# Editing a nanobody against a DUF2249 domain-containing protein

The target, a DUF2249 domain-containing protein: MAQENIELSEKPGDSGCACGHHHVEFPELDVQQIPGEVRHATIFGALEAIQPGRGLIIRTTHDPIPLLQQLGQRHPGKYNMEYLERGPQQWRIQFTLA

The starting nanobody binder, numbered sequentially along its chain: QVQLVESGGGSVQPGESLRLSCQASGRNGNINVMAWYRQAPGKQRELVARIYFYGLKVYGDSAWGRFTISRDNTRNTVYLQMTSLNVEDTAVYYCNGLQFSPENYDEMDEYWGRGTQVTVSS

Folding the sequences together gives this model.
């Protein structure tokens, strides 16, 4: 019963779905549209609200290194993180629960 | 003020390995994020690998599968283990560090080493 997913050579970080790999649509948050005064709190609130089996994509205009450091410091080991897009115009990072 | 000092560069033949080290000195506290970048002649500086204090690692395309970044937080030292080196890996390798400001943890100060030369030639 081999799956006809030709992208199997691309090792699943996509493991676990019954159909092989398919793209799960997670909400995407464009952080530039959040007012700066509440941006950090809004992003962390959204990340902390992720439910098991769900995820969130953060879209930024710069590599969000401070965010990633702070998230890992506040919640060690809680999240899996995957870069979906690495600039130069935008970064998209997917977060799921580990 | 923080100084980053690289070591371990040198000349090797293709297929050989090198281990780079970078030690931060001159301040209290750990460097939050440490990284290796490289710049070959005529090319732009590119990320090789980055490691966060809590252990997350991010690799650039050039390092994938061949290089491993690690850190010793008690010595404020970052390492880059390079294997299966080829001629395209010839570059100056730069240590990079980011540390939150003591007065404002929303800001990060950035530090660069002077670089260490890695030369791969047959």
């Amino acid at each position: 019963m081999a799956q006809e997913n030709i992208e199997l050579s691309e090792k699943p970080g996509d493991s676990g779905c019954a159909c092989g790999h398919h793209h799960v649509e997670f909400p995407e948050l464009d952080v530039q549209q959040i007012p700066g005064e509440v941006r950090h709190a809004t992003i962390f609130g959204a990340l902390e609200a992720i439910q098991p089996g769900r995820g969130l994509i953060i879209r930024t205009t710069h590599d969000p290194i401070p965010l990633l450091q702070q998230l890992g410091q506040r919640h060690p080991g809680k999240y899996n993180m995957e870069y979906l897009e690495r600039g130069p115009q935008q970064w998209r990072i997917q977060f799921t629960l580990a | 003020q923080v100084q980053l000092v690289e070591s371990g560069g040198g000349s090797v033949q293709p297929g050989e390995s090198l281990r780079l080290s970078c030690q931060a000195s001159g301040r209290n506290g750990n460097i939050n994020v440490m990284a290796w970048y490289r710049q070959a002649p005529g090319k732009q500086r590119e990320l090789v690998a980055r490691i966060y204090f809590y252990g997350l690692k991010v690799y650039g395309d050039s390092a994938w599968g061949r290089f491993t970044i690690s850190r010793d937080n008690t010595r404020n030292t970052v390492y880059l283990q390079m294997t299966s080196l080829n001629v395209e890996d010839t570059a100056v390798y730069y240590c990079n560090g980011l540390q939150f400001s003591p007065e404002n943890y929303d800001e990060m100060d950035e530090y660069w080493g002077r670089g260490t030369q890695v030369t791969v030639s047959s």

Nothing here is measured in a lab: every structure and outcome is a computed prediction.

## 1. What does N32->D + E103->G do to the binder?

The mutant outperforms the starting design in silico and becomes the baseline. In CDR1, D32 rests against target Q69 as N32 did, while CDR3 position 103 makes no lasting contact either way. Binder Y105 newly meets target Q70, perhaps because glycine loosens the loop, though neither edit is tested alone.

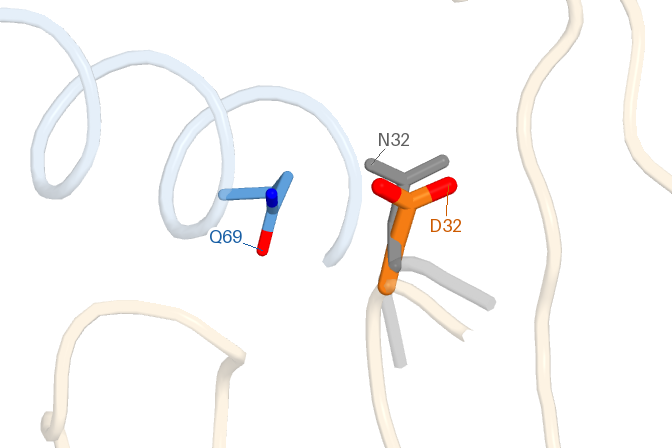
N32->D beside target Q69, with the old side chain gray, the new one orange and target residues blue. Here and below, any dashes link polar atoms that lie close in one sampled model; the text follows the consensus of the predictions, so the two can differ.

## 2. How does Y52->R + Y59->M fare?

It is predicted to bind far worse, and the baseline stays. In CDR2, Y52 lies against target I65, L68 and Y59's backbone hydrogen-bonds to target R86; Y52 also meets target Q69. The mutant has no reliable placement, but a charged arginine plausibly suits this largely nonpolar patch poorly.

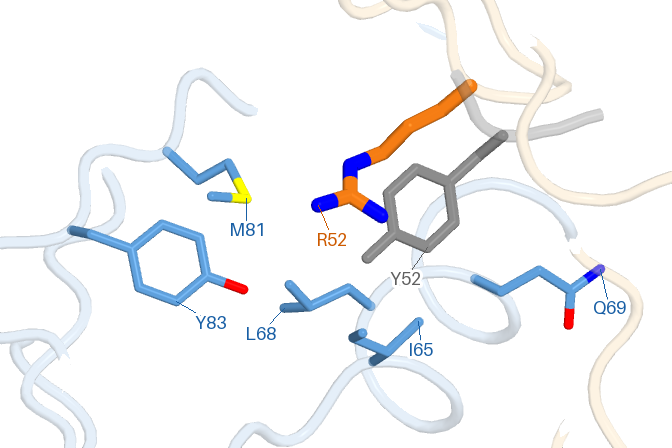
Y52->R with target I65, L68 and Q69.

## 3. What follows from F100->I + Y105->L?

This CDR3 pair is predicted to boost binding and is carried forward. The binder shifts, and I100 adds target I65 and Q70 to F100's contacts with P66 and Q69. Y105 hydrogen-bonded to target Q73 and touched Q70, whereas L105 settles against R39, H40 and L67. The backbones of binder G103 and N104 now hydrogen-bond to target Q70, suggesting that the smaller aliphatic side chains together let the loop sit closer.

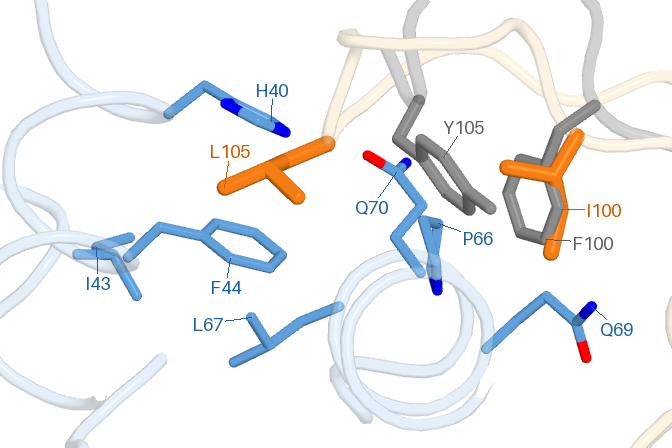
F100->I + Y105->L near target H40, P66, L67 and Q70, with the old binder laid onto the new pose.

## 4. What about Y54->L + S101->R?

The pair is predicted to be strongly deleterious. In CDR2, Y54 leans on target G72 and Q73, which L54 only grazes, and binder L56 loses target L68. Position 101 in CDR3 just brushes target Q70 either way, so losing the broad ring seems the likelier cause.

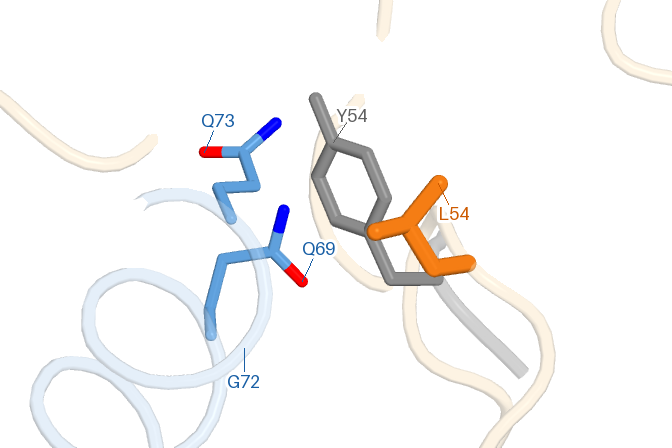
Y54->L with target Q69, G72 and Q73.

## 5. How does V58->P + L98->Y compare with the baseline?

It underperforms by a wide margin in silico. P58 gives up valine's contact with target Y83, and neighboring binder Y59 loses its backbone hydrogen bond to target R86. Proline may distort this stretch facing the target's strands. In CDR3, Y98 keeps leucine's contact with target I65, which binder M108 also reaches.

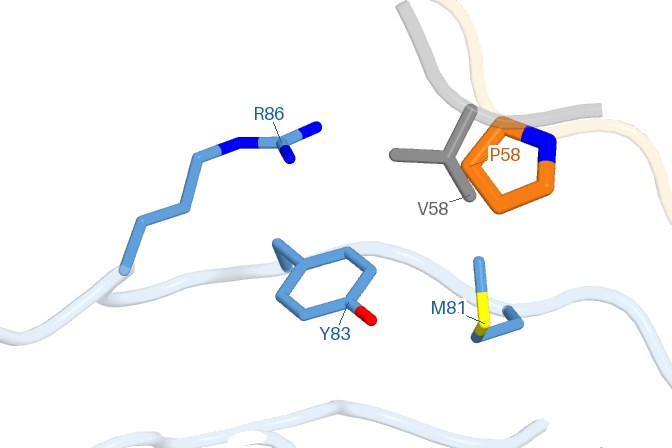
V58->P with target M81, Y83 and R86.

## 6. What happens with Y52->V + Y54->S?

Predicted binding falls sharply, and the mutant finds no dependable position on the target. The two tyrosines cover target I65, L68, Q69, G72 and Q73, a helical surface that valine and serine are probably too small to span.

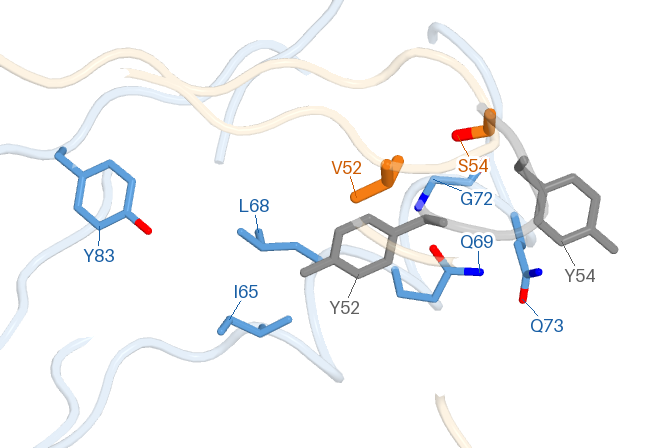
Y52->V + Y54->S with target I65, L68, Q69, G72 and Q73.

## 7. What is the effect of Y54->H + G103->L?

The edits are predicted to diminish binding. H54 keeps target G72, trades Q73 for Q69 and hydrogen-bonds to the L68 backbone. In CDR3, however, L103 and N104 lack the backbone hydrogen bonds to target Q70, and L105 leaves target L67. Leucine may disfavor a loop shape that glycine allows, though histidine could share the blame.

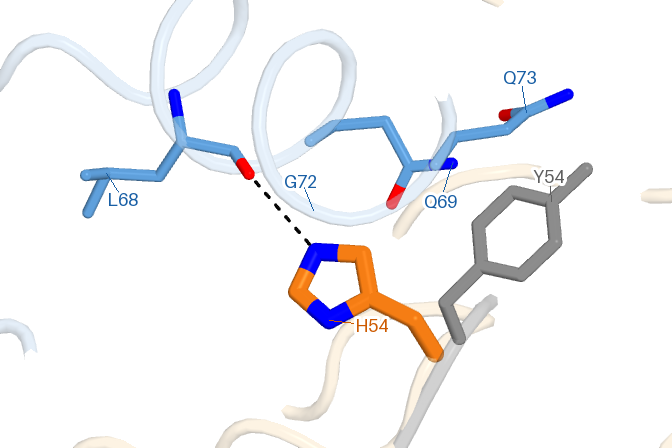
Y54->H with target L68, Q69, G72 and Q73.

## 8. Where does Y52->F + L56->I lead?

The result is predicted to be highly damaging. F52 keeps tyrosine's contacts with target I65, L68 and Q69, while its CDR2 neighbor I56 holds target M81 but loses L68. Binder G103 drops its hydrogen bond to target Q70, and Y54 gains target Q69. These modest changes do not readily explain so large a decline.

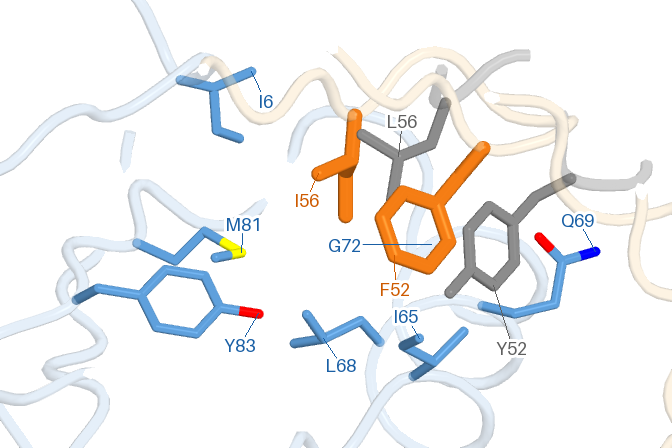
Y52->F + L56->I with target I65, L68, Q69 and M81.

## 9. What does R50->V + G103->P bring?

It is predicted to bind much worse, with no trustworthy binding geometry. In CDR2, R50 forms a salt bridge with target D63 and lies against I65; valine has neither its charge nor its reach. Proline also stiffens the backbone where G103 hydrogen-bonds to target Q70, so either edit could be responsible.

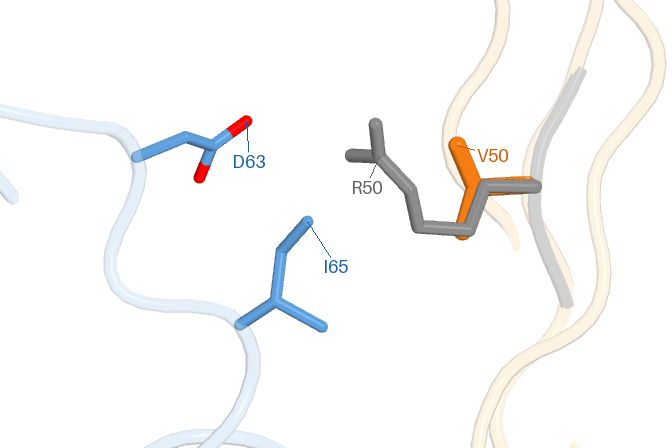
R50->V near target D63 and I65, with the mutant laid onto the earlier design's pose.

## 10. How does Y54->N fare by itself?

It underperforms the baseline in silico. N54 still touches target G72 but no longer Q73. Glycine leaves a flat spot on a helix, which a broad ring probably covers better than a short amide.

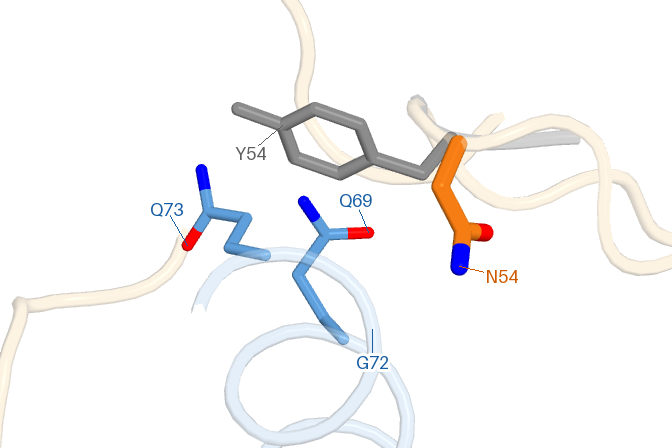
Y54->N with target Q69, G72 and Q73.

## 11. What comes of F53->S?

This CDR2 edit is predicted to be strongly beneficial and gives the new baseline. F53 holds target Q69 only through a backbone hydrogen bond; S53 keeps it and adds one from its side chain. Binder Y54 now lies against target L68 and Q69 and hydrogen-bonds to the L68 backbone, although binder L56 loses L68. The small polar residue appears both to engage the glutamine and to let its neighbor settle.

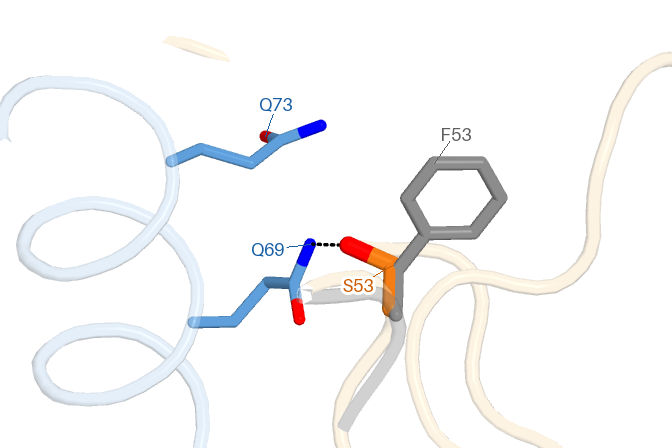
F53->S with target Q69 and Q73.

## 12. What does G103->D do?

The edit is predicted to be neutral and is not kept. D103 only skims target H40 and Q70, but binder S101 gains a backbone hydrogen bond to Q70, perhaps offsetting the one lost with G103. Binder L105 swaps target I43 for P66, which binder M108 releases.

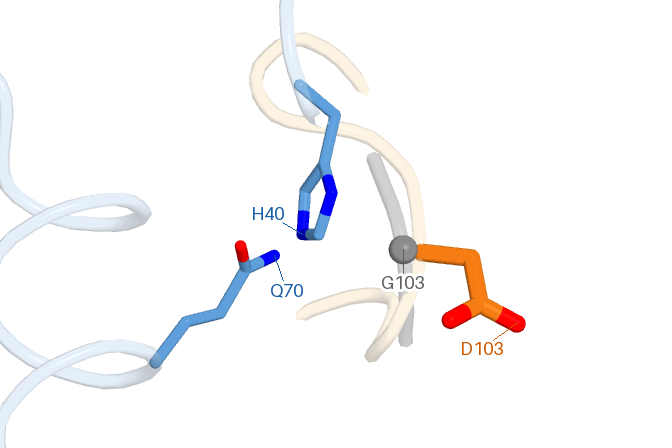
G103->D with target H40 and Q70.

## 13. And S53->N?

It is predicted to be tolerated, with no clear gain, so serine stays. N53 loses the backbone hydrogen bond to target Q69 but still bonds through its side chain, which may be the more valuable link.

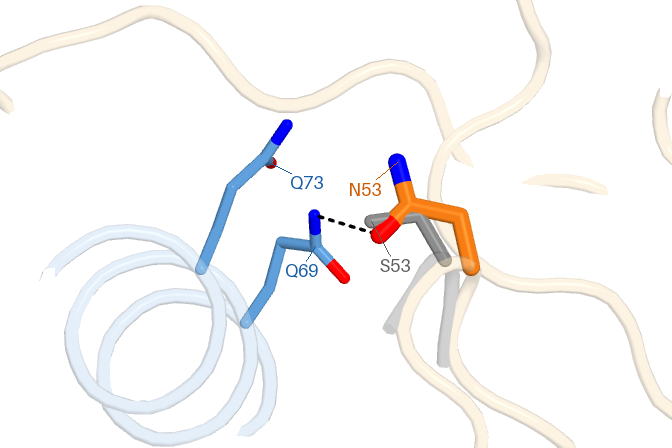
S53->N with target Q69 and Q73.

## 14. How does Y54->R + P102->R turn out?

The pair is predicted to diminish binding greatly. R54 keeps target G72 but leaves L68 and Q69 for Q73 and P76, abandoning tyrosine's hydrogen bond. R102 loses proline's faint touch on target Q70. Elsewhere in CDR3, G103 lets go of target Q70, L105 of I43, and D106 of its salt bridge with R39. Both loops seem disturbed.

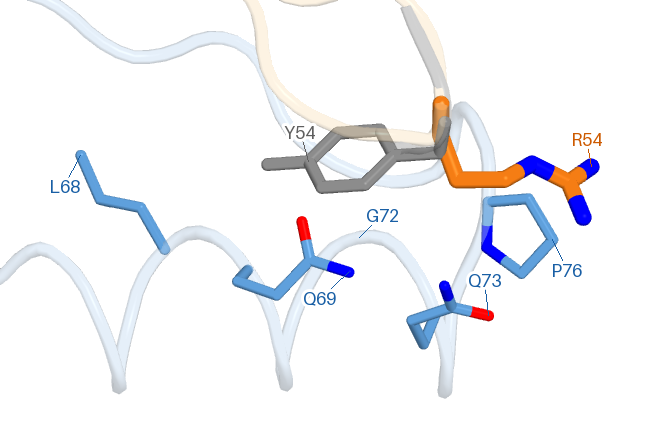
Y54->R with target L68, Q69, G72, Q73 and P76.

## 15. What about Y54->N + I100->V?

The mutant is predicted to bind worse. V100 preserves isoleucine's contacts with target P66, Q69 and Q70, while N54 retains only target G72, making it the likelier cause. Binder L56 regains target L68, and the backbone hydrogen bond to target Q70 passes from binder G103 to S101.

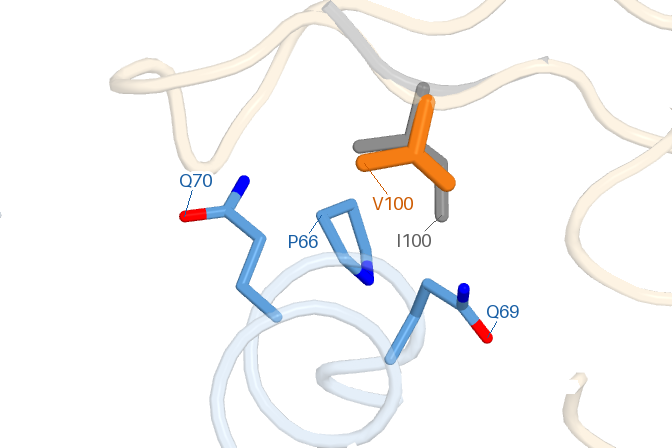
I100->V near target P66, Q69 and Q70, with the old binder laid onto the new pose.

## 16. What does Y54->N do alone on this baseline?

It is again predicted to be deleterious. N54 loses target L68 and Q69, including the hydrogen bond, despite a new backbone bond from binder S101 to target Q70. This edit alone could therefore account for the previous mutant's decline.

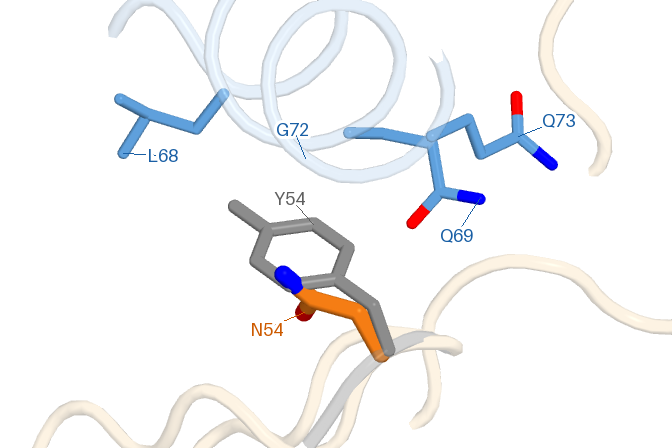
Y54->N with target L68, Q69, G72 and Q73.

## 17. How does S53->Q + G103->D compare?

It underperforms in silico. Q53 keeps the backbone hydrogen bond to target Q69 but loses the side-chain one. D103 again just skims target H40 and Q70, with a similar CDR3 rearrangement. Since G103->D alone is predicted to be neutral, glutamine is the likely cause, perhaps being too long to bond as serine and asparagine do.

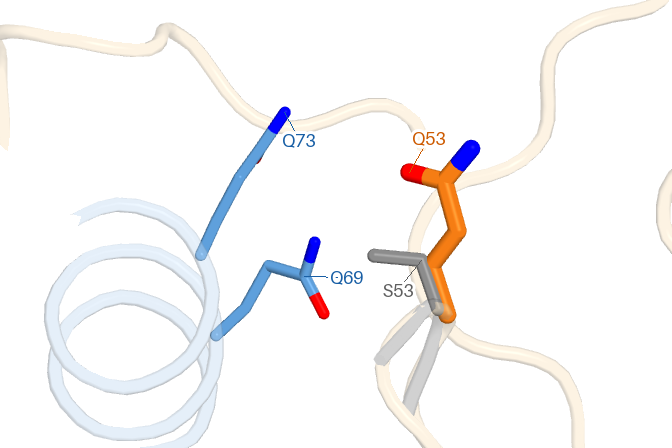
S53->Q with target Q69 and Q73.

## What this target wants from a binder

The best design is mutant 11, carrying N32->D + F53->S + F100->I + E103->G + Y105->L. It is predicted to bind far better than the start, with a confidently modelled interface.

Its sequence: QVQLVESGGGSVQPGESLRLSCQASGRNGNIDVMAWYRQAPGKQRELVARIYSYGLKVYGDSAWGRFTISRDNTRNTVYLQMTSLNVEDTAVYYCNGLQISPGNLDEMDEYWGRGTQVTVSS

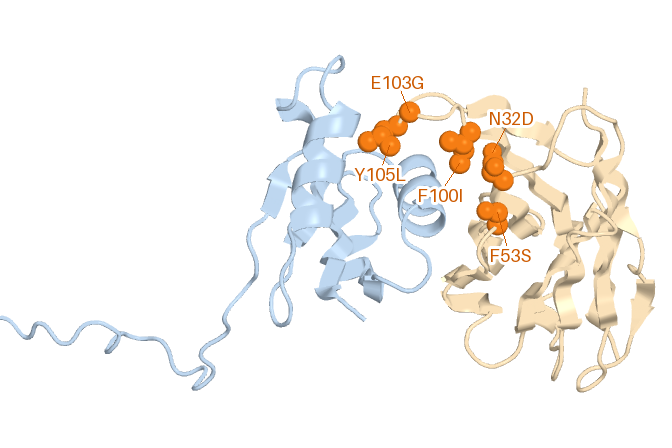
The whole final complex, with the target pale blue, the binder pale orange and side chains that differ from the start as orange spheres.

The predictions favor covering the target helix from I65 to G72. In CDR2, that means tyrosines at 52 and 54 and a short hydrogen-bonding side chain at 53, serine or asparagine, for target Q69. Alongside, binder R50 pairs with target D63, while V58 and the Y59 backbone meet target Y83 and R86. Binder D32, V33 and L98 add contacts with target Q69 or I65.

In CDR3, the predictions favor the aliphatic pair I100 and L105, the first against target P66, Q69 and Q70, the second against R39, H40, I43 and L67. Glycine or aspartate at 103 allows the loop's backbone to bond to target Q70, and binder D106 pairs with target R39.

The clearest things to avoid, by these predictions, are replacing Y54 and putting a bulky ring at 53. Glutamine at 53, replacing R50 or Y52, proline at 58, and leucine or proline at 103 also look unfavorable, though each is tested only alongside another edit.